Q: A lysine on the target sits among three aspartates of the starting antibody Fv. The target is a halobacterial output domain-containing protein from Natronoarchaeum.

Target sequence: MTGTTHGGHDRQQRIKREWDETTPPSTALVRAVANARGVEPTDLRPLYEVVDAEALDSLVRERDVTMTVEYHDFLATIHGDGRIELVDCEDES

Starting design: VH: EVQLVESGGGLVQPGGSLRLSCAASGFTISSNFIHWVRQAPGQGLEWVAYIDPRDGDTSYADSVKGRFTISADTSKNTAYLQMNSLRAEDTAVYYCARPAVYDGGVKLYDEFEYWGQGTLVTVSS VL: DIQMTQSPSSLSASVGDRVTITCRASQSSNNLFAWYQQKPGKAPKLLIYSASKLLSGVPSRFSGSRSGTDFTLTISSLQPEDFATYYCQQYDFRSDTFTFGQGTKVEIK

The predicted pose of the binder on its target:
């Protein structure tokens, strides 16, 4: 029997963004996370430590490709249609 | 030019219902969040609800949950606020509002760049 | 459930004065924060987004800053058109809700 836990990210705890098709998806992801954290993009851990940025850009720019990466305590989902969603990862450890 | 025009305000008794409309022009609501924000006479601003017409996602302030329903009709480029079980404290000017500020190639949805001029709802016996 | 406490509730100032308005969030927050100006009988106007970024077309005498849970709007040299009520606003993405401060009325001394 499985029980429901409290304090997870299964609630509506998300930040919605959209990337401009003239901006690389990897760049938009970094900027969206930096904005949400209130820091400059250069203050973040480099994106290449979590994903191949060139591959991300190539895959997402093809329509209907959706990617999810964990970056700076967000679970970030990037859609080919321009949507970016940031879900707060509850990381107590 | 972006415009938002509210309508449907008026006088209603407590426990009554009203439906507000927010007619949009200069943009397509299917690509933008639409919010309702209210202001009681002589008081501050209070956020009420939003809808994302792309997927129908909604959120409500605790003060209106279960009584108010936000919806959108993209074919009419119009959002609606159905207000049921109205109370005296719901008396306010109701604004509809829309983000979107662009920040370095990213569209933000957390602040209200465009506002209508409001419609007055009075709940009084 | 982030609550915003805005201070002062009102102030009197003269043209040329430096004016400072503060909003305090009830708990740790992020930069999903904005400032608005509202004149009587009019809808609010957005001034500052992302805590400190000036909306295009807003005069440079307006600035915003953040220190922890304290957010500040500053008018460096008050002009006649700046007499208005100012509101802070935060988006709480954890509850997916928006909250305004109570407002600060800036009046002519």
């Amino acid at each position: 029997m499985t029980g429901t836990t409290h304090g997870g990210h299964d609630r509506q705890q998300r930040i919605k963004r959209e990337w401009d098709e003239t901006t690389p998806p990897s760049t938009a992801l970094v900027r969206a996370v930096a904005n949400a954290r209130g820091v400059e993009p250069t203050d973040l851990r480099p994106l290449y430590e979590v994903v191949d940025a060139e591959a991300l850009d190539s895959l997402v720019r093809e329509r209907d490709v959706t990617m999810t990466v964990e970056y700076h305590d967000f679970l970030a989902t990037i859609h080919g249609d321009g949507r970016i969603e940031l879900v707060d990862c509850e990381d107590e450890s | 030019e972006v415009q938002l025009v509210e309508s449907g305000g008026g006088l209603v008794q407590p426990g009554g219902s009203l439906r507000l409309s927010c007619a949009a022009s200069g943009f397509t609501i299917s690509s933008n969040f639409i919010h309702w924000v209210r202001q009681a006479p002589g008081q501050g601003l209070e956020w009420v609800a939003y809808i994302d017409p792309r997927d129908g996602d909604t959120s409500y302030a605790d003060s209106v949950k279960g009584r108010f329903t936000i919806s959108a009709d993209t074919s009419k480029n119009t959002a609606y606020l159905q207000m049921n079980s109205l109370r005296a404290e719901d008396t306010a000017v109701y604004y509809c509002a829309r983000p979107a500020v662009y920040d370095g190639g990213v569209k933000l949805y957390d602040e209200f760049e465009y506002w209508g001029q409001g419609t007055l709802v009075t709940v009084s016996s | 459930d982030i609550q915003m406490t805005q201070s002062p509730s009102s102030l009197s100032a003269s043209v040329g004065d430096r004016v400072t308005i503060t909003c305090r969030a009830s708990q740790s927050s992020n930069n999903l924060f904005a400032w608005y100006q509202q004149k009587p009988g009019k809808a609010p106007k957005l001034l500052i987004y992302s805590a400190s970024k000036l909306l295009s077309g807003v005069p440079s005498r307006f600035s915003g800053s953040r220190s922890g849970t304290d957010f500040t709007l500053t008018i460096s040299s008050l002009q006649p058109e700046d007499f208005a009520t100012y509101y802070c606003q935060q988006y709480d993405f954890r509850s997916d809700t928006f909250t305004f401060g109570q407002g600060t009325k800036v009046e002519i001394k």

How do the two meet?

A: Every structure and binding verdict here comes from computation, with no experiment behind it. H: and L: mark the binder's heavy and light chains, and target residues have no prefix. Numbering runs sequentially along each chain.

That lysine is Lys16, which forms salt bridges with H:Asp52, H:Asp55 and H:Asp57. CDR-H3 lies along Arg17 to Asp20, while the light chain reaches Gln13 to Ile15 and the region around Asn35.

Q: L:Asn31 rests against Gly38, and L:Ser50 hydrogen-bonds to Asn35. Does L:N31Q with L:S50K help or hurt?

A: It hurts predicted binding badly, and the candidate has no reliable pose. The longer side chains may crowd the target, but neither edit can be singled out.

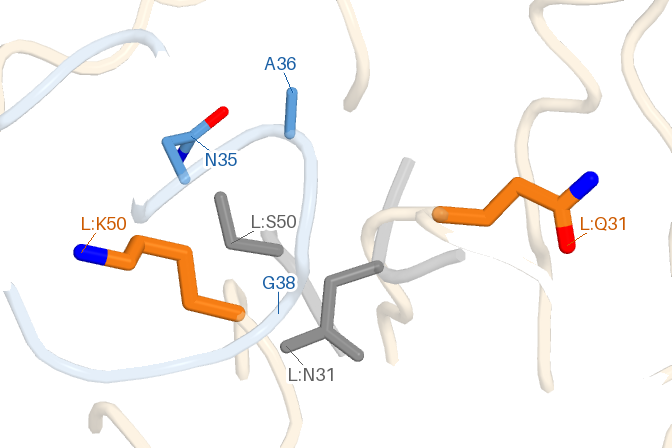
L:N31Q and L:S50K, with old side chains gray, new ones orange, and target Asn35, Ala36 and Gly38 blue. Throughout, dashed lines are the polar contacts of just the one model drawn; only those that persist from model to model count as bonds in the text.

Q: H:Val106 touches Arg17 and Ala28, H:Leu108 touches Arg17, and L:Leu32 touches Ile15. Do H:V106I, H:L108F and L:L32N make the binder stick better?

A: No, modelled binding is far worse, and the binder's placement becomes uncertain. Extra bulk in CDR-H3 or a polar amide beside hydrophobic Ile15 could be responsible.

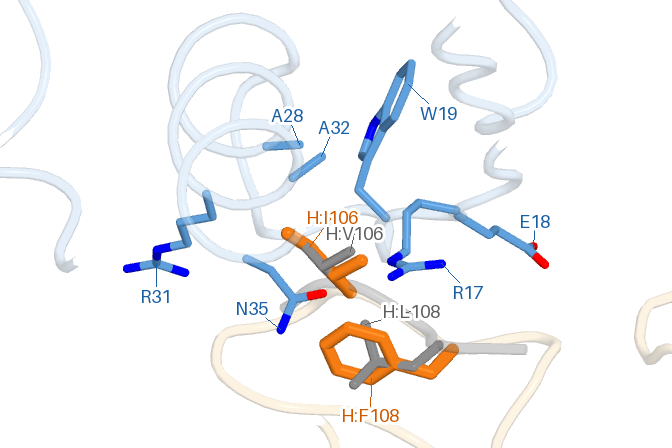
H:V106I and H:L108F near target Arg17, Ala28 and Asn35.

Q: H:Gly105 makes a backbone hydrogen bond with Asp20. L:Phe93 makes one with Arg14 and contacts Ile15, Phe74 and Asp88. Is H:G105P with L:F93R an upgrade over the running best?

A: No, it is a large predicted downgrade, with no dependable pose. Proline restricts the backbone and lacks an amide hydrogen, while arginine puts charge where a ring packed. Either might disrupt the fit.

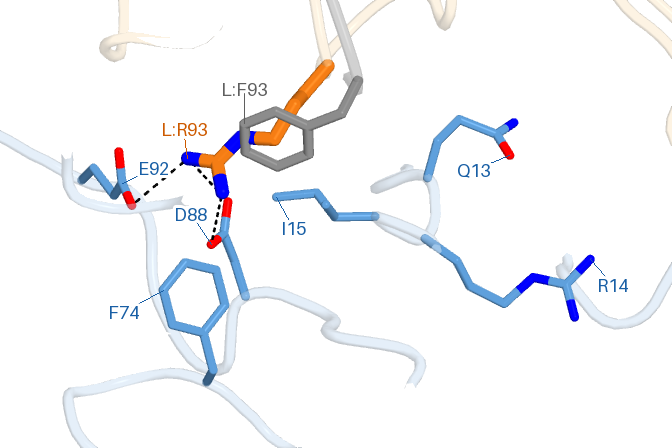
L:F93R near target Arg14, Ile15, Phe74 and Asp88.

Q: H:Leu108, in CDR-H3, leans on Arg17. Does H:L108V alone improve affinity?

A: No, predicted affinity drops. Valine still meets Arg17, so the contacts do not explain the loss. Its shorter reach may cover the arginine less well.

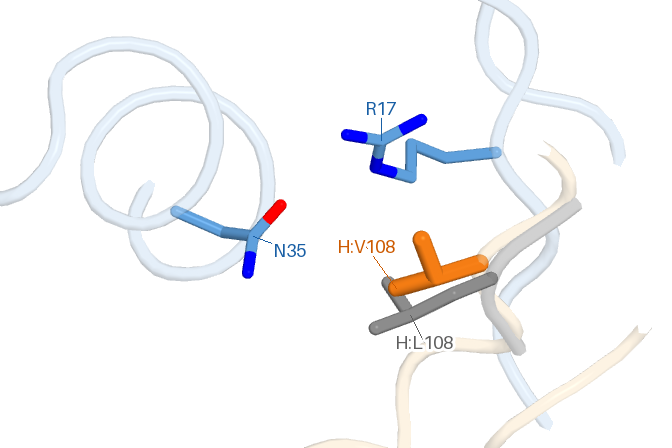
H:L108V beside target Arg17 and Asn35.

Q: The backbone of H:Gly104 hydrogen-bonds to Arg31, and L:Tyr91 bonds to the backbone of Arg14. Does H:G104P with L:Y91W help or hurt?

A: It hurts greatly in the prediction, leaving no trustworthy pose. Proline may distort CDR-H3, and the larger tryptophan lacks tyrosine's hydroxyl, but their effects are not separated.

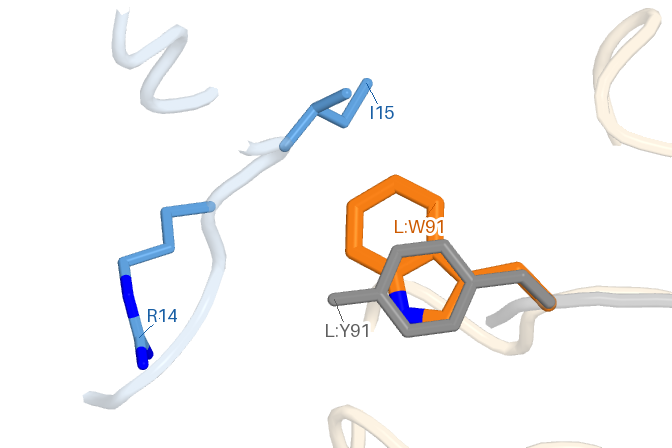
L:Y91W laid onto the earlier design's pose, with target Arg14 and Ile15.

Q: L:Arg94, in CDR-L3, lies against Gln13, bonds to it through the backbone, and forms a salt bridge with Asp88. Does L:R94F make the binder stick better?

A: No, binding is expected to weaken. Both Gln13 contacts survive, and L:Phe93 now touches Gln13 too, but the salt bridge is gone. Losing the positive charge is the likely cost.

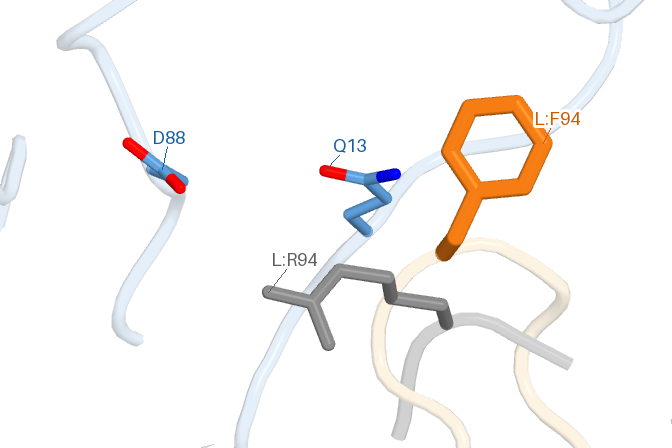
L:R94F beside target Gln13 and Asp88.

Q: H:Gly105 pairs with the backbone of Asp20, and L:Ser50 bonds to Asn35. Is H:G105Y with L:S50F an upgrade?

A: No, it is a computed downgrade, so the starting design remains the running best. The pose is too uncertain to read contacts from, though rings may not fit where such small residues sat.

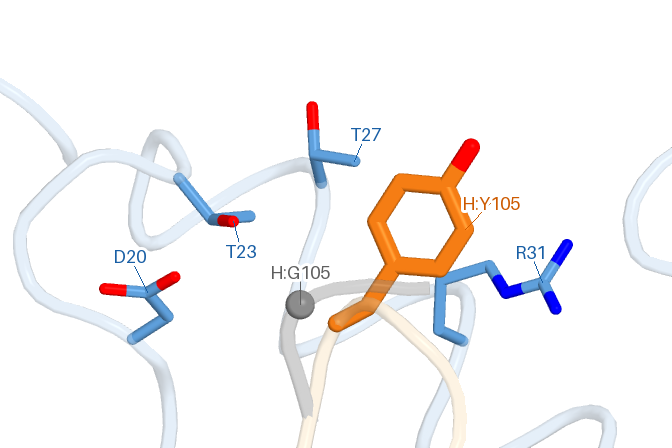
H:G105Y near target Asp20, Thr23, Thr27 and Arg31.

Q: L:Asn30, in CDR-L1, only grazes Ala36. Does L:N30L improve affinity?

A: Yes, predicted affinity improves, and this candidate becomes the running best. Leucine settles against Arg37 and Phe74, and neighbouring L:Asn31 gains a backbone hydrogen bond with Ala36. A hydrophobic side chain probably suits the aromatic ring and the arginine's aliphatic stem.

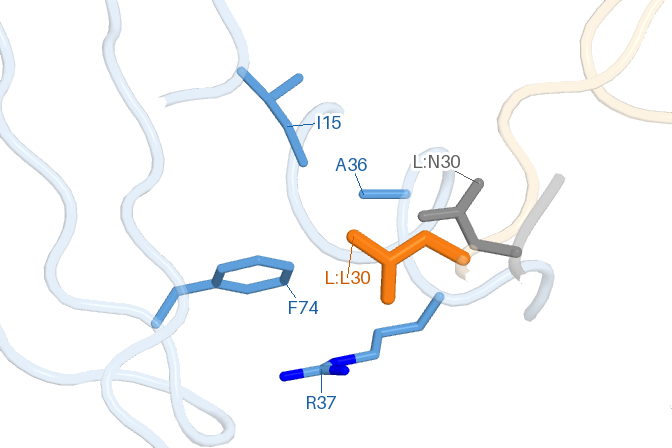
L:N30L among target Ile15, Ala36, Arg37 and Phe74.

Q: H:Phe33 rests on Lys16, H:Arg54 forms a salt bridge with Glu18, and L:Phe93 now contacts Ile15 and Asp88. Do H:F33L, H:R54T and L:F93R help or hurt?

A: They hurt predicted binding. L:Arg93 keeps both contacts and adds a salt bridge to Asp88, but H:Leu33 hardly reaches Lys16, H:Thr54 has no stable partner, and H:Asp55 loses its bridge to Lys16. The heavy-chain losses may outweigh the new charge pair.

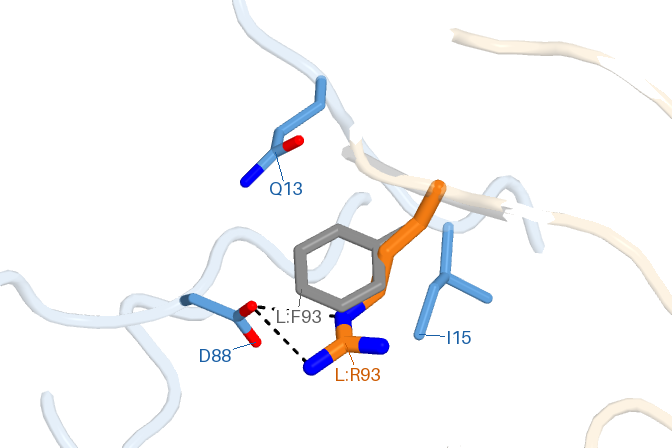
L:F93R beside target Gln13, Ile15 and Asp88.

Q: H:Asp57, in CDR-H2, bridges to Arg11, Arg14 and Lys16, while L:Phe93 sits against Ile15 and Asp88. Does H:D57H with L:F93W make the binder stick better?

A: Yes, modelled binding improves, and both edits enter the running best. Tryptophan spreads across Gln13, Ile15, Val87 and Asp88. Histidine merely brushes Gln12 and Lys16, and H:Asp52 and H:Asp55 also lose their Lys16 bridges. The broader ring plausibly pays for those losses, although neither edit is isolated.

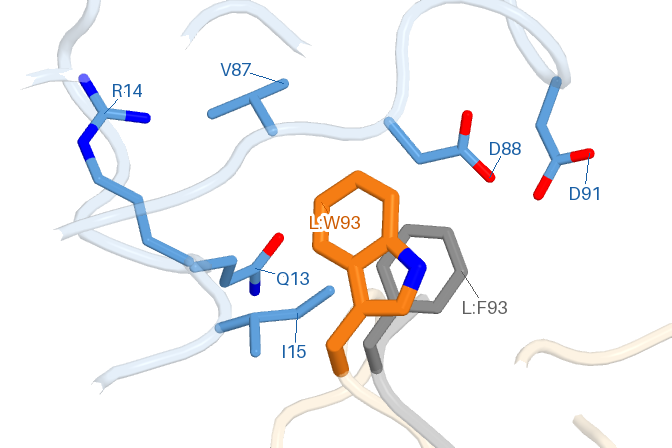
L:F93W among target Gln13, Ile15, Val87 and Asp88.

Q: H:Phe33 contacts Lys16, H:Arg54 pairs with Glu18, and L:Leu32 touches Ile15 and Ala36. Are H:F33A, H:R54L and L:L32F an upgrade?

A: No, they are a predicted downgrade. Alanine loses Lys16, leucine trades the Glu18 bridge for contact with Arg83, and phenylalanine keeps the same neighbours. H:Asp52 and H:Asp55 regain their Lys16 bridges, but L:Asn31 no longer packs against Ala36, nor L:Trp93 against Val87. Lost packing may count for more than the recovered bridges.

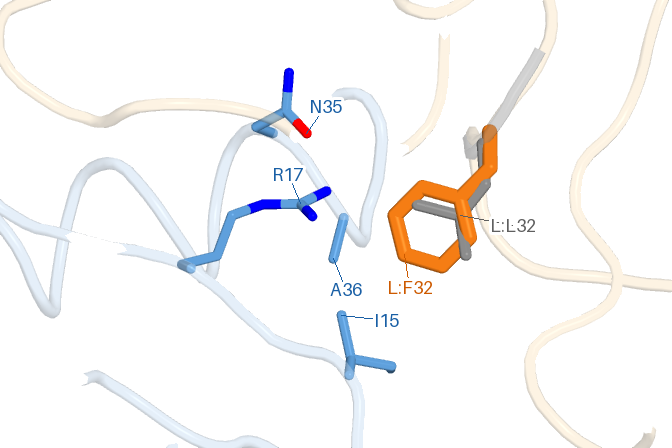
L:L32F near target Ile15, Arg17, Asn35 and Ala36.

Q: H:Val106 nestles against Arg17 and Ala28. Does H:V106Y improve affinity?

A: No, computed affinity drops. Tyrosine touches Arg17, Arg31 and Ala32 and bonds to the backbone of Arg31, but it leaves Ala28, and H:Leu108 loses contact with Asn35. The large ring may push the loop out of its close fit.

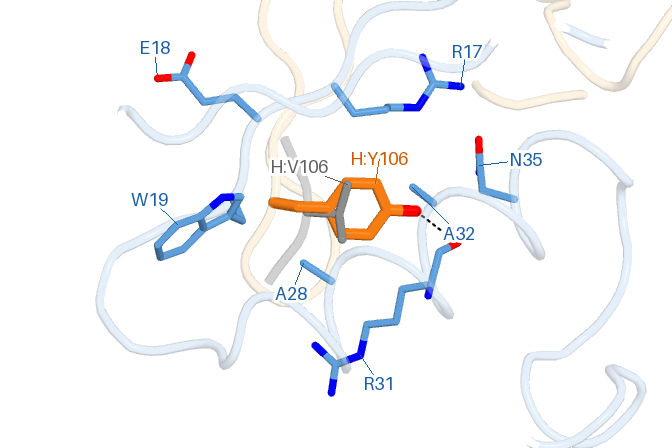
H:V106Y among target Arg17, Ala28, Arg31 and Ala32.

Q: H:Gly105 and H:Lys107 pair backbone to backbone with Asp20 and Glu18 respectively, and H:Leu108 contacts Arg17 and Asn35. Do H:G105N, H:K107Y and H:L108W help or hurt?

A: They are predicted to hurt severely, and no convincing pose emerges. Enlarging three nearby residues may prevent CDR-H3 from lying along the target's strand.

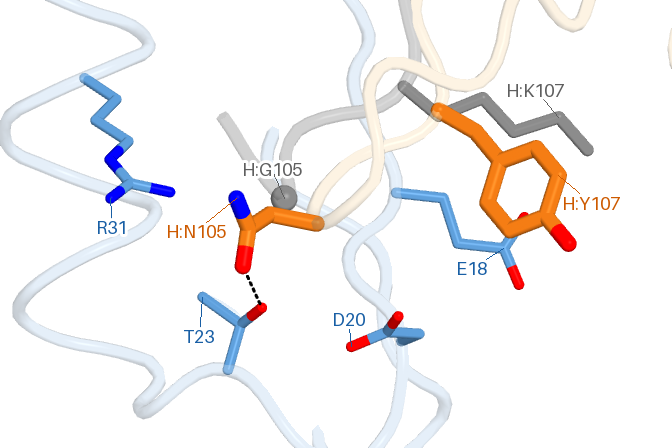
H:G105N and H:K107Y near target Glu18, Asp20, Thr23 and Arg31.

Q: In the running best, L:Arg94 only skims Gln13 and Asp88. Does L:R94N make the binder stick better?

A: No, predicted binding is worse. Asparagine retains just a faint contact with Gln13. Such light contacts explain little, but phenylalanine also loses here, suggesting that positive charge near Asp88 is useful even without a steady salt bridge.

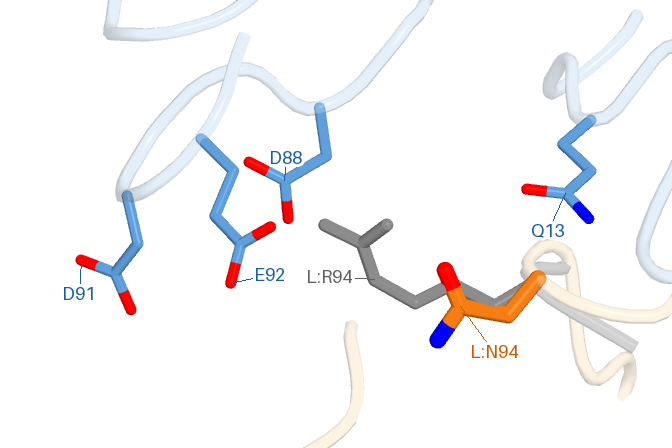
L:R94N near target Gln13, Asp88, Asp91 and Glu92.

Q: H:Arg54 has a salt bridge to Glu18, which H:Lys107 meets through packing and a backbone bond. Is H:R54N with H:K107R an upgrade?

A: No, the prediction is a sideways move, and neither edit is kept. Asparagine has no lasting contact, while arginine preserves what lysine did. Either the lost bridge matters little or the other edit offsets it.

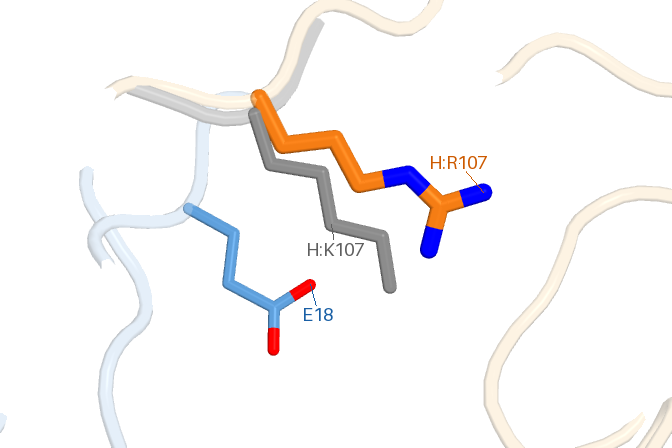
H:K107R beside target Glu18.

Q: H:Arg54 pairs with Glu18, H:Leu108 lies on Arg17 and Asn35, and L:Lys53 scarcely reaches Asn35. Do H:R54K, H:L108F and L:K53N improve affinity?

A: No, expected affinity drops. H:Lys54 fails to hold Glu18 despite its charge, and the other two positions keep similar contacts. H:Asp103 also loses a hydrogen bond to Asn35. Either loss could contribute.

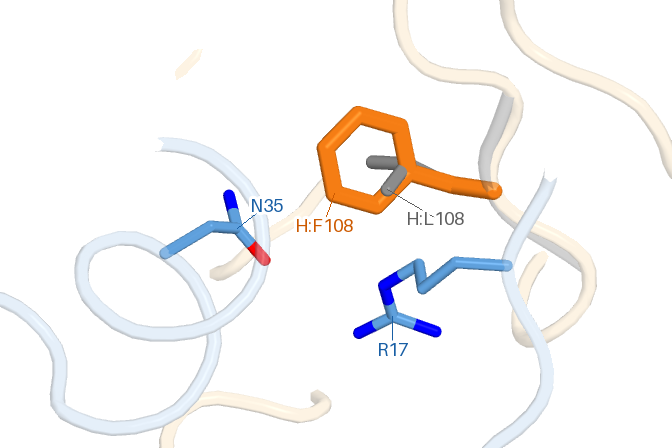
H:L108F beside target Arg17 and Asn35.

Q: L:Ser50, in CDR-L2, hydrogen-bonds to Asn35. Does L:S50P help or hurt?

A: It hurts modelled binding. Proline touches Asn35 without the hydrogen bond, and L:Asn31 loses its packing against Ala36. A small polar residue seems to suit this spot, consistent with the candidates carrying lysine or phenylalanine.

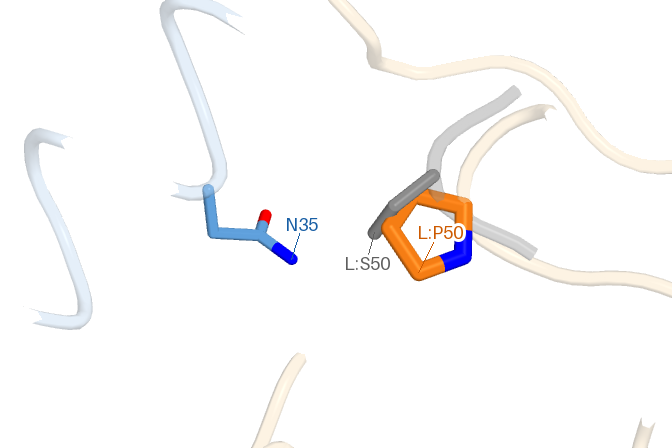
L:S50P beside target Asn35.

Q: H:His57 lightly touches Gln12 and Lys16, H:Asp103 bonds to Asn35, and H:Lys107 lies along Glu18. Do H:H57D, H:D103W and H:K107R make the binder stick better?

A: Yes, predicted binding improves, and all three enter the running best. The restored aspartate bridges to Arg11, Arg14 and Lys16, and H:Asp52 and H:Asp55 recover Lys16. Tryptophan covers Arg31, Asn35 and Pro41, arginine keeps the Glu18 contacts and adds a salt bridge, and H:Val106 gains Ala32. Charge pairing and wider packing may both contribute, in unknown shares.

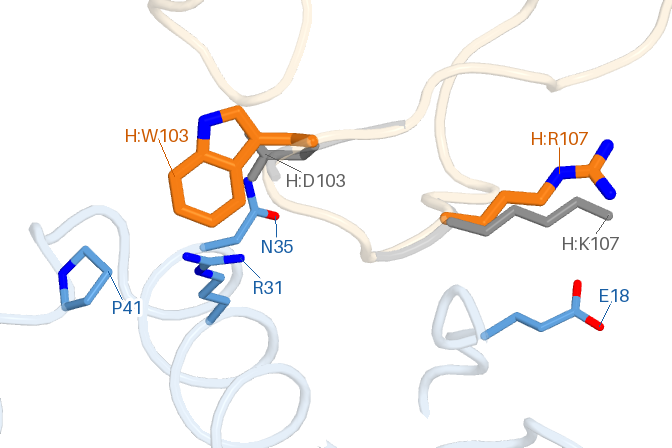
H:K107R and H:D103W with target Glu18, Arg31, Asn35 and Pro41.

Q: Which design is best overall?

A: That candidate. It differs from the start by L:N30L, L:F93W, H:D103W and H:K107R, with H:Asp57 back in place. It is predicted to bind far better than the start, with a confidently modelled interface.

Its sequence: VH: EVQLVESGGGLVQPGGSLRLSCAASGFTISSNFIHWVRQAPGQGLEWVAYIDPRDGDTSYADSVKGRFTISADTSKNTAYLQMNSLRAEDTAVYYCARPAVYWGGVRLYDEFEYWGQGTLVTVSS VL: DIQMTQSPSSLSASVGDRVTITCRASQSSLNLFAWYQQKPGKAPKLLIYSASKLLSGVPSRFSGSRSGTDFTLTISSLQPEDFATYYCQQYDWRSDTFTFGQGTKVEIK

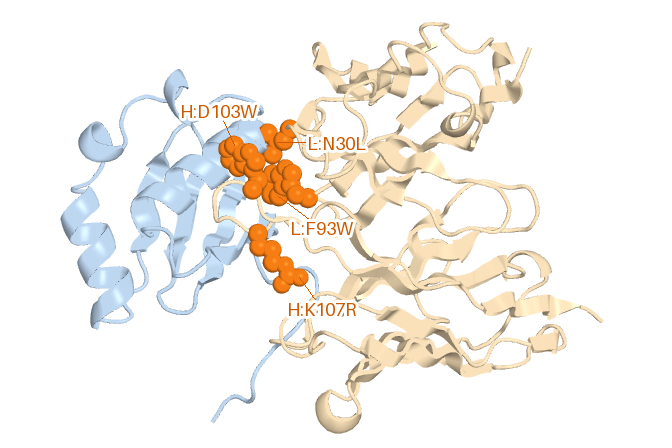
The whole final complex, with the target pale blue, the binder pale orange, and side chains that differ from the start as orange spheres.

Q: What does this target want from a binder?

A: The predictions favor a CDR-H3 that pairs with the backbones of Glu18 and Asp20. That means keeping H:Gly104 and H:Gly105, with compact H:Val106 and longer H:Leu108 against Arg17, and H:Tyr109 across Lys16 to Glu18.

They also favor matched charges: aspartates at H:52, H:55 and H:57 around Lys16, H:Asp110 opposite Arg17, and arginine near Glu18 and at L:94. Salt bridges alone do not decide the outcome, since one candidate improves while losing those to Lys16.

Around that core, they favor hydrophobic cover from H:Phe33, L:Leu30 and L:Leu32, broad rings at L:93 and H:103, and a small hydroxyl at L:50 for Asn35. Among the retained edits, only L:N30L shows its benefit in isolation.

The predictions argue against tyrosine at H:106, valine at H:108, proline at L:50 and removing the charge at L:94. Candidates with proline or bulk in place of the CDR-H3 glycines, or an aromatic ring at H:108, also fare poorly, though always alongside other edits.